The target is a GYD family protein from Halodesulfurarchaeum.

Target sequence: MPTYIRLTNLTADGFAEIEQSASRTEQMKAMAEEMGGEIKDVFLTMGDFDFVTIAEFPNDQMYTQFALRFAEKGVADTETLKAIDEPEYLDLVQNL

Starting nanobody (VHH) binder, numbered sequentially along the chain: QVQLVESGGGLVQAGGSLRLSCAASGFTISTYNAHWYRQAPGKEREWVAAIFKVGDETHYADSVKGRFTISRDNAKNTVYLQMNSLKPEDTAVYYCNVVRLDDDGRYEKYWGQGTQVTVSA

Structure prediction before any mutation:
């Protein structure tokens, strides 16, 4: 399944209810599974982003529905990177 | 008490058809998003198809589009996967999965035990 890297900053509303962040993470995992996806890893990070999430989804459409539903909660702003894994990356370079 | 049971697997020649059933007992399947997954020996689990509780919206993996059809019969509390034009690469154990996240944040999921599908050349 395709891999998506989510780069996330909490909004003011997200920080105001920071004690709920573990519950929101469990809800994110459930929302992913509703779309046939899986949250593989969640990291609390230092730097330009508050969280980094590694996720797998069947395709871009299922990921997009998940991402839009999660964004409606208004607790986070997310940038998404669709990732190409190392074997596929090396194969692409080899066929140049 | 709560069960999800797949059936309809078997051995079939390439180009043939099978219909898989996923029957629920102890809960109402129509209130869940339902998925079919498959896993071939030595490979990672692969998502195949979904039917959503809202609007019976369906989605398919590219590898099965046009060949497989997911459906639901609410009176029988059952989800189906109609598999046509089967290929040897469709050989796998097929799993039914249902998932629901309620408005209050309650999360429920169930998996069946799997049914073997074998497609011979």
């Amino acid at each position: 399944m395709p891999t998506y890297i989510r780069l996330t900053n909490l909004t003011a509303d997200g920080f105001a209810e920071i004690e709920q962040s573990a519950s929101r993470t469990e809800q994110m995992k459930a929302m992913a599974e509703e779309m046939g996806g899986e949250i593989k890893d969640v990291f609390l990070t230092m730097g330009d982003f508050d969280f980094v999430t590694i996720a797998e989804f069947p395709n871009d459409q299922m990921y997009t529905q998940f991402a839009l539903r999660f964004a409606e909660k208004g607790v986070a702003d997310t940038e998404t990177l669709k990732a190409i894994d190392e074997p596929e990356y090396l194969d692409l370079v080899q066929n140049l | 008490q709560v069960q999800l049971v797949e059936s309809g697997g078997g051995l079939v020649q390439a180009g043939g058809s099978l219909r898989l059933s996923c029957a629920a007992s102890g809960f109402t399947i129509s209130t869940y998003n339902a998925h079919w997954y498959r896993q071939a020996p030595g490979k990672e689990r692969e998502w195949v198809a979904a039917i959503f509780k809202v609007g019976d919206e369906t989605h398919y993996a590219d590898s099965v589009k046009g060949r497989f059809t997911i459906s639901r019969d609410n009176a029988k509390n059952t989800v189906y996967l109609q598999m046509n034009s089967l290929k040897p690469e469709d050989t796998a154990v097929y799993y039914c999965n249902v998932v629901r996240l309620d408005d209050d944040g309650r999360y429920e999921k169930y998996w069946g035990q799997g049914t073997q599908v074998t497609v011979s050349a």

All structures and binding changes described here are computed predictions rather than measurements.

## Mutant 1: H59S

Following H59S, predicted binding to the target is greatly reduced. In the starting design, H59 of the binder's CDR2 rests against Q61 and M62 on a target helix. Serine offers much less surface than the imidazole ring, and the mutant cannot be placed on the target with confidence, which suggests that the starting design depends on that packing. The starting design remains the baseline.

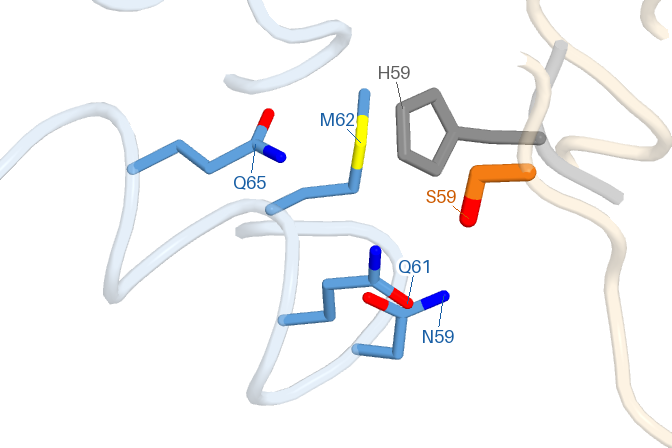
H59S near target N59, Q61, M62 and Q65, with the old side chain in gray, the new one in orange and target residues in blue. In every panel, a dashed line is a polar contact in that particular model; the discussion ignores those that don't recur across predictions.

## Mutant 2: H59S and L101S

Together, H59S and L101S make predicted binding stronger. In CDR3, L101 lies against target A30 and E34 and hydrogen bonds to E34 through its backbone. S101 still touches A30 and forms hydrogen bonds with E34 and R69, a plausible fit for a small hydroxyl between charged groups. Binder S59 now hydrogen bonds to target N59 and Q61 while keeping contact with M62.

Elsewhere, binder N33 gains packing with target E34, F52 reaches Q65, and E57 bonds to Q61. Binder Y37 loses its bond to the target G36 backbone, and K109 its packing with E33. Comparison with mutant 1 shows that L101S rescues the design carrying S59, although its effect alone is untested. Both substitutions enter the baseline.

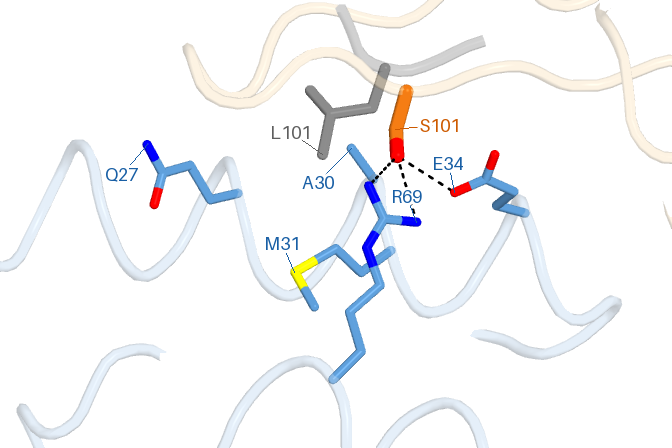
L101S beside target Q27, A30, M31, E34 and R69.

## Mutant 3: S59W

Introducing S59W into the binder lowers its predicted affinity for the target. The indole covers target Q61, M62 and Q65 but does not reproduce the serine's hydrogen bonds to N59 and Q61. Binder S101 gains a backbone bond to target E34, whereas F52 leaves Q65 and E57 loses its bonds to Q61 and Q65. The bulky ring appears to disrupt a polar network worth more than the added packing, and S59 is retained.

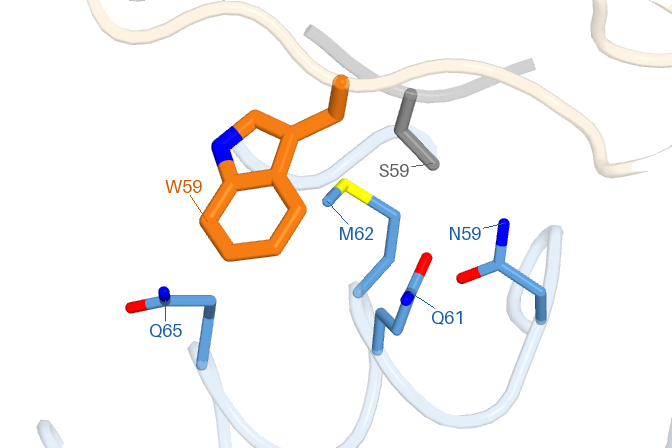
S59W with target N59, Q61, M62 and Q65.

## Mutant 4: N33S and S101H

Following N33S and S101H, modelled binding is sharply reduced. In the baseline, N33 of CDR1 touches target E34 and bonds to its backbone, while S101 bonds to E34 and R69. The mutant yields no reliable binding arrangement. Serine may be too short at position 33, or histidine too large at 101, but the effects cannot be separated. Neither substitution is kept.

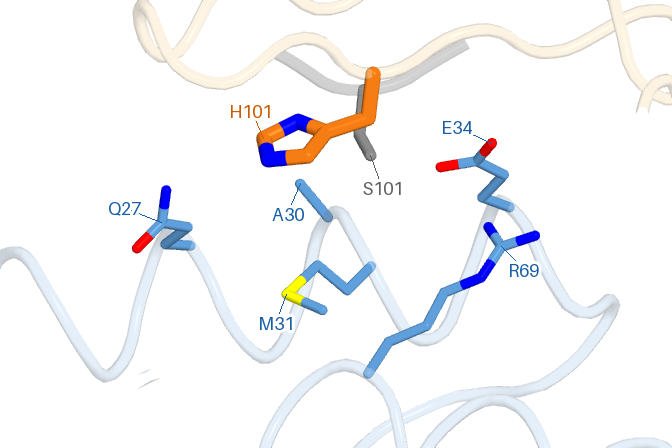
S101H among target Q27, A30, M31, E34 and R69.

## Mutant 5: V54D

V54D makes predicted binding stronger. Neither valine nor aspartate at this CDR2 position contacts the target consistently, so direct contacts do not explain the gain. Elsewhere, framework W47 gains packing with target N59, the backbone of framework Y60 bonds to the same residue, and S101 settles against E34, although Y107 loses its hydrogen bond to E33. Aspartate may favor a loop shape that seats the binder better. D54 joins the baseline.

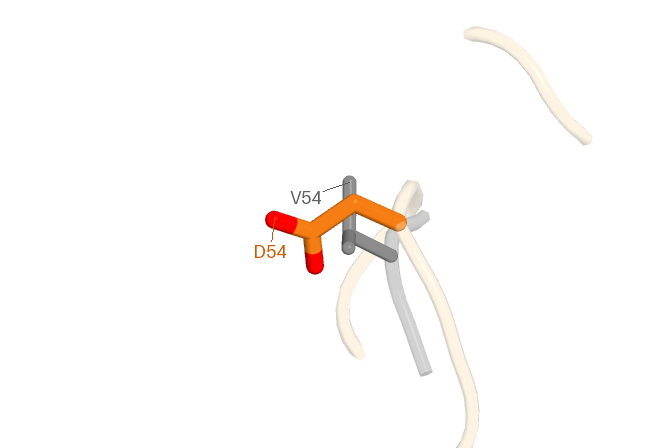
V54D, with no target residue close enough to be drawn.

## Mutant 6: S101W

Introducing S101W greatly lowers the binder's predicted affinity. Serine sits against target A30 and E34 and hydrogen bonds to E34. Tryptophan lies against Q27 and A30 and holds E34 by a backbone bond. Binder Y107 recovers its bond to target E33, but W47 and Y60 lose N59, and the T58 backbone loses its bond to Q61. These distant losses suggest that the large ring shifts the whole binder. The baseline keeps S101.

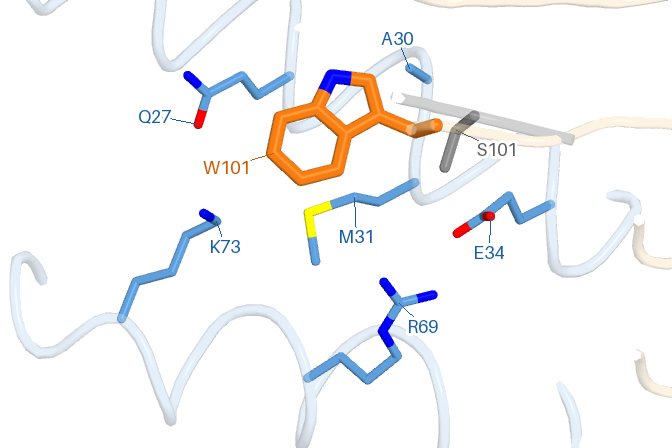
S101W with target Q27, A30, M31, E34, R69 and K73.

## Mutant 7: Y107F

Following Y107F, predicted binding is essentially unaltered. Either aromatic ring at this CDR3 position lies against target A30 and E33. The tyrosine hydroxyl makes no steady bond in the baseline, which probably explains why it is dispensable. Binder W47 loses its packing with target N59, and S101 its packing with E34, at little apparent cost. The baseline retains Y107.

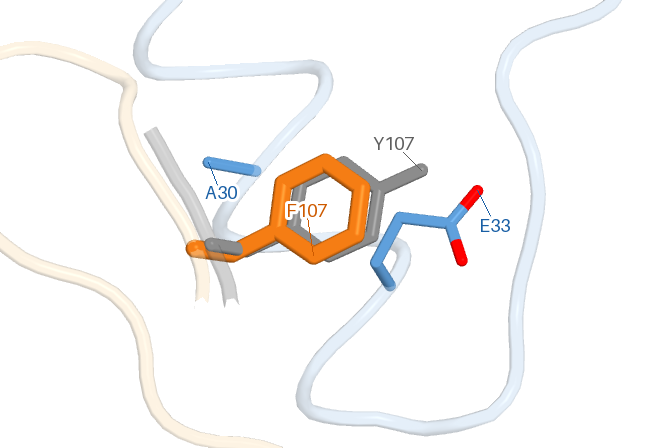
Y107F beside target A30 and E33.

## Mutant 8: D103T and Y107F

Combining D103T with Y107F makes predicted binding weaker. F107 again preserves the ring contacts with target A30 and E33. In CDR3, however, D103 bonds through its backbone to target Q27, whereas T103 has no lasting contact. The packing losses of mutant 7 recur, and binder Y60 also loses its bond to target N59. Because Y107F alone is about neutral, D103T is the likely cause, perhaps because the branched threonine changes the loop's backbone geometry. Neither substitution is carried forward.

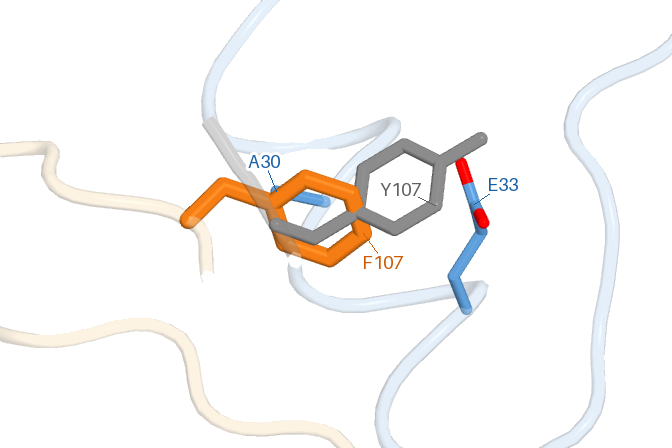
Y107F in mutant 8, with target A30 and E33.

## Mutant 9: A50V and G105H

Introducing A50V and G105H markedly lowers predicted affinity. At CDR2 position 50, valine touches target M62 just as alanine does. In CDR3, G105 only grazes target E26, Q27 and A30, while histidine rests on Q27. Binder S101 gains a backbone bond to target E34, but N33 loses packing with E34, W47 leaves N59, and T58 loses its bond to Q61. Either larger side chain could crowd the interface, and replacing glycine may also strain the loop. The baseline is unchanged.

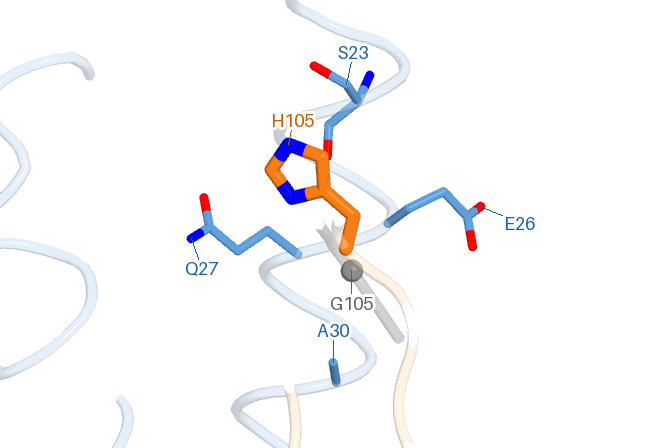
G105H near target S23, E26, Q27 and A30.

## Mutant 10: F52L and R100I

Following F52L and R100I, predicted binding is enhanced. In CDR2, F52 contacts target M35, M62 and Q65, and the smaller leucine keeps M62 and Q65. In CDR3, R100 merely brushes target E34, and isoleucine makes no consistent contact. Binder K53 loses its salt bridge to target E34, N33 its packing with E34, and S101 its packing with A30.

These losses do not account for the improvement. Leucine may fit the methionine surface more comfortably, or isoleucine may steady CDR3, but neither is tested alone. Both substitutions pass into the baseline.

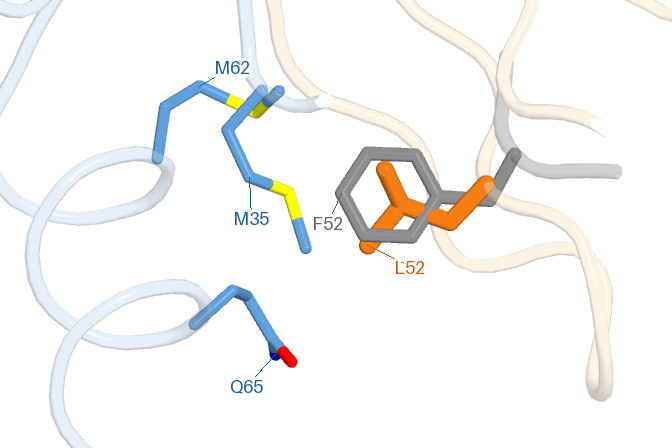
F52L with target M35, M62 and Q65.

## Mutant 11: N33R and A50S

N33R with A50S makes predicted binding much weaker. The substitutions replace the binder asparagine that bonds to the target E34 backbone and the alanine that touches M62, and no dependable complex emerges. Arginine may be too long despite the acidic surface nearby, and serine brings a polar group against a methionine. Either could be responsible, and both are discarded.

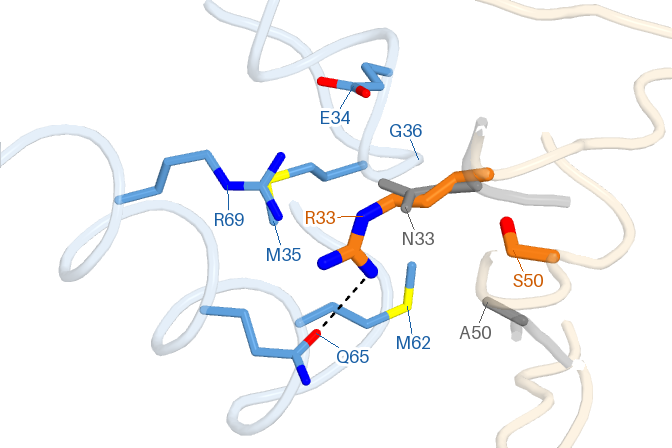
N33R and A50S with target E34, M35, G36, M62, Q65 and R69.

## Mutant 12: S59R

Introducing S59R into the binder greatly lowers its predicted affinity. The serine's contacts with target N59, Q61 and M62 give way to a salt bridge between the arginine and target E86, with the binder docked differently. The long, charged side chain probably cannot be accommodated at the original site, and the new ion pair does not compensate. S59 stays in the baseline.

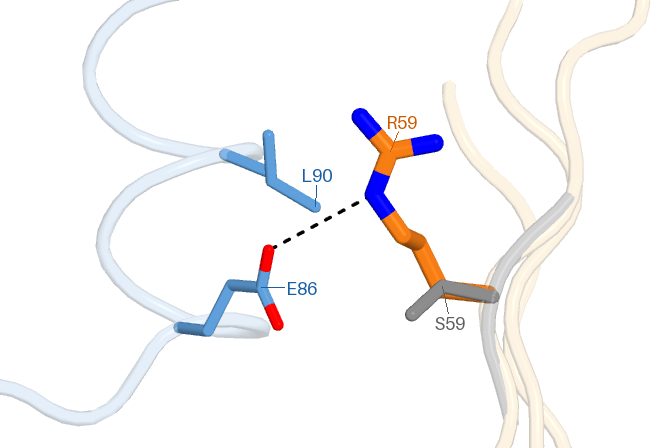
S59R near target E86 and L90, with the old binder laid onto the new pose.

## Mutant 13: N33Y and H35N

Following N33Y and H35N, modelled binding is severely reduced. Both original CDR1 residues hydrogen bond to the backbone of target E34, and H35 also lies against M35. The mutant's position on the target is too uncertain to assign contacts. Bonds to a helix backbone require precise reach, which enlarging one side chain and shrinking the other may spoil. The baseline keeps N33 and H35.

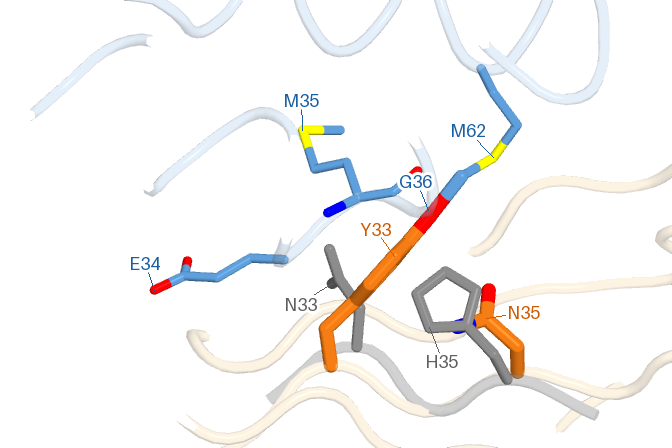
N33Y and H35N with target E34, M35, G36 and M62.

## Mutant 14: S59H and S101Y

S59H together with S101Y makes predicted binding far weaker. Binder H59 preserves the bond to target Q61 and the contact with M62, but not the bond to N59. Y101 packs against target E34 where serine hydrogen bonds to it. Binder L52 also leaves target M62, and E57 and T58 lose their bonds to Q61. The result resembles that of S101W, consistent with a cost for bulk at 101, although the histidine may contribute. Both serines are retained.

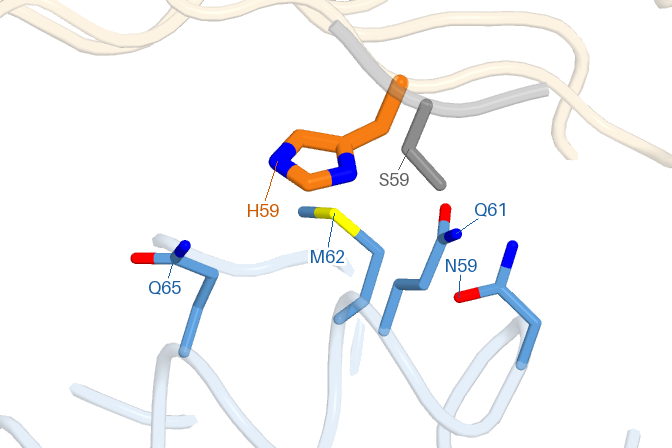
S59H beside target N59, Q61, M62 and Q65.

## Mutant 15: N33Q and V99I

Introducing N33Q and V99I substantially lowers predicted affinity. Binder Q33 rests against target E34 and M35 but lacks the asparagine's bond to the E34 backbone. In CDR3, I99 contacts target E33 and E34 just as valine does. Binder Y60 also loses its bond to target N59. The missing bond at position 33 is a plausible cause, but crowding by isoleucine cannot be excluded. Neither substitution is kept.

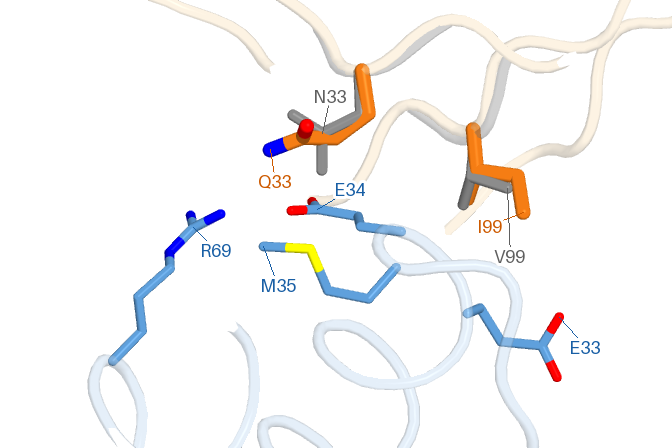
V99I and N33Q with target E33, E34, M35 and R69.

## Mutant 16: S101L and K109L

Following S101L and K109L, predicted binding is greatly reduced. These CDR3 substitutions remove the serine hydroxyl facing target E34 and the lysine's salt bridge to E33, and no well-defined complex is obtained. Leucines are poor partners for these carboxylates. The pairing of S59 with L101 also fares badly in mutant 1, so the loss cannot be assigned to K109L. The baseline is unchanged.

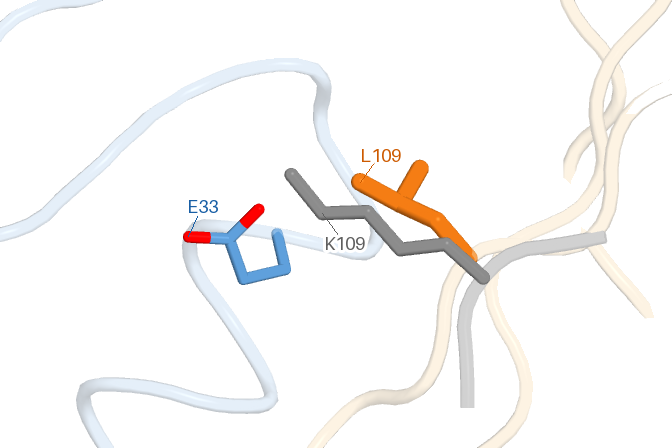
K109L near target E33, with the mutant laid onto the earlier design's pose.

## The final design and the target's preferences

The best design is mutant 10, which carries F52L, V54D, H59S, R100I and L101S. Its interface is modelled with confidence, and its predicted binding is far stronger than that of the starting design.

Final sequence: QVQLVESGGGLVQAGGSLRLSCAASGFTISTYNAHWYRQAPGKEREWVAAILKDGDETSYADSVKGRFTISRDNAKNTVYLQMNSLKPEDTAVYYCNVVISDDDGRYEKYWGQGTQVTVSA

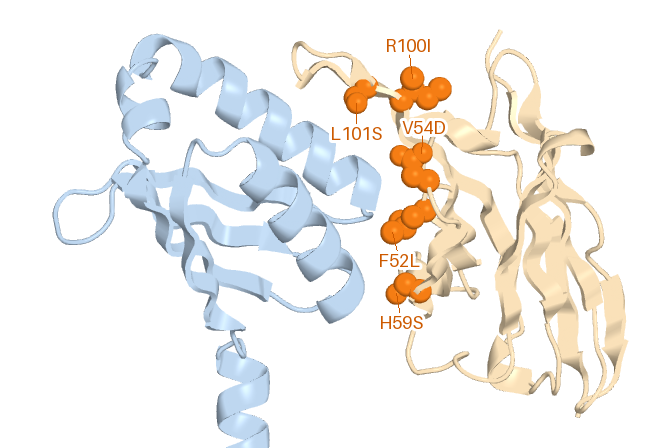
The final complex, with the target in pale blue, the binder in pale orange and side chains that differ from the start as orange spheres.

The predictions favor a binder that spans two neighboring patches. On the helix bearing target Q27, A30, E33 and E34, they favor binder N33 and H35 for bonding to the E34 backbone, a small hydroxyl at 101, and K109 opposite E33. V99 and an aromatic ring at 107, either tyrosine or phenylalanine, supply packing, while D103 presents its backbone to Q27. Every mutant altering N33 fares much worse, although each also carries another substitution.

Around target N59, Q61, M62 and Q65, the favored arrangement places nonpolar binder W47, A50 and L52 against the methionine, with hydrogen bonds from E57, S59 and the backbones of T58 and Y60 to the surrounding amides. Serine at 59 is favored only when accompanied by serine at 101. Away from direct contact, aspartate is preferred to valine at 54, and I100 is supported only jointly with L52. Binder K53 ends up near the like charge of target R69, a possible liability that remains untested.

The predictions argue most clearly against tryptophan or arginine at binder position 59 and tryptophan at 101, and more tentatively against replacing D103 or enlarging A50 and G105 together. Overall, they favor compact side chains that preserve the hydrogen bonds at both patches over larger ones that add local packing.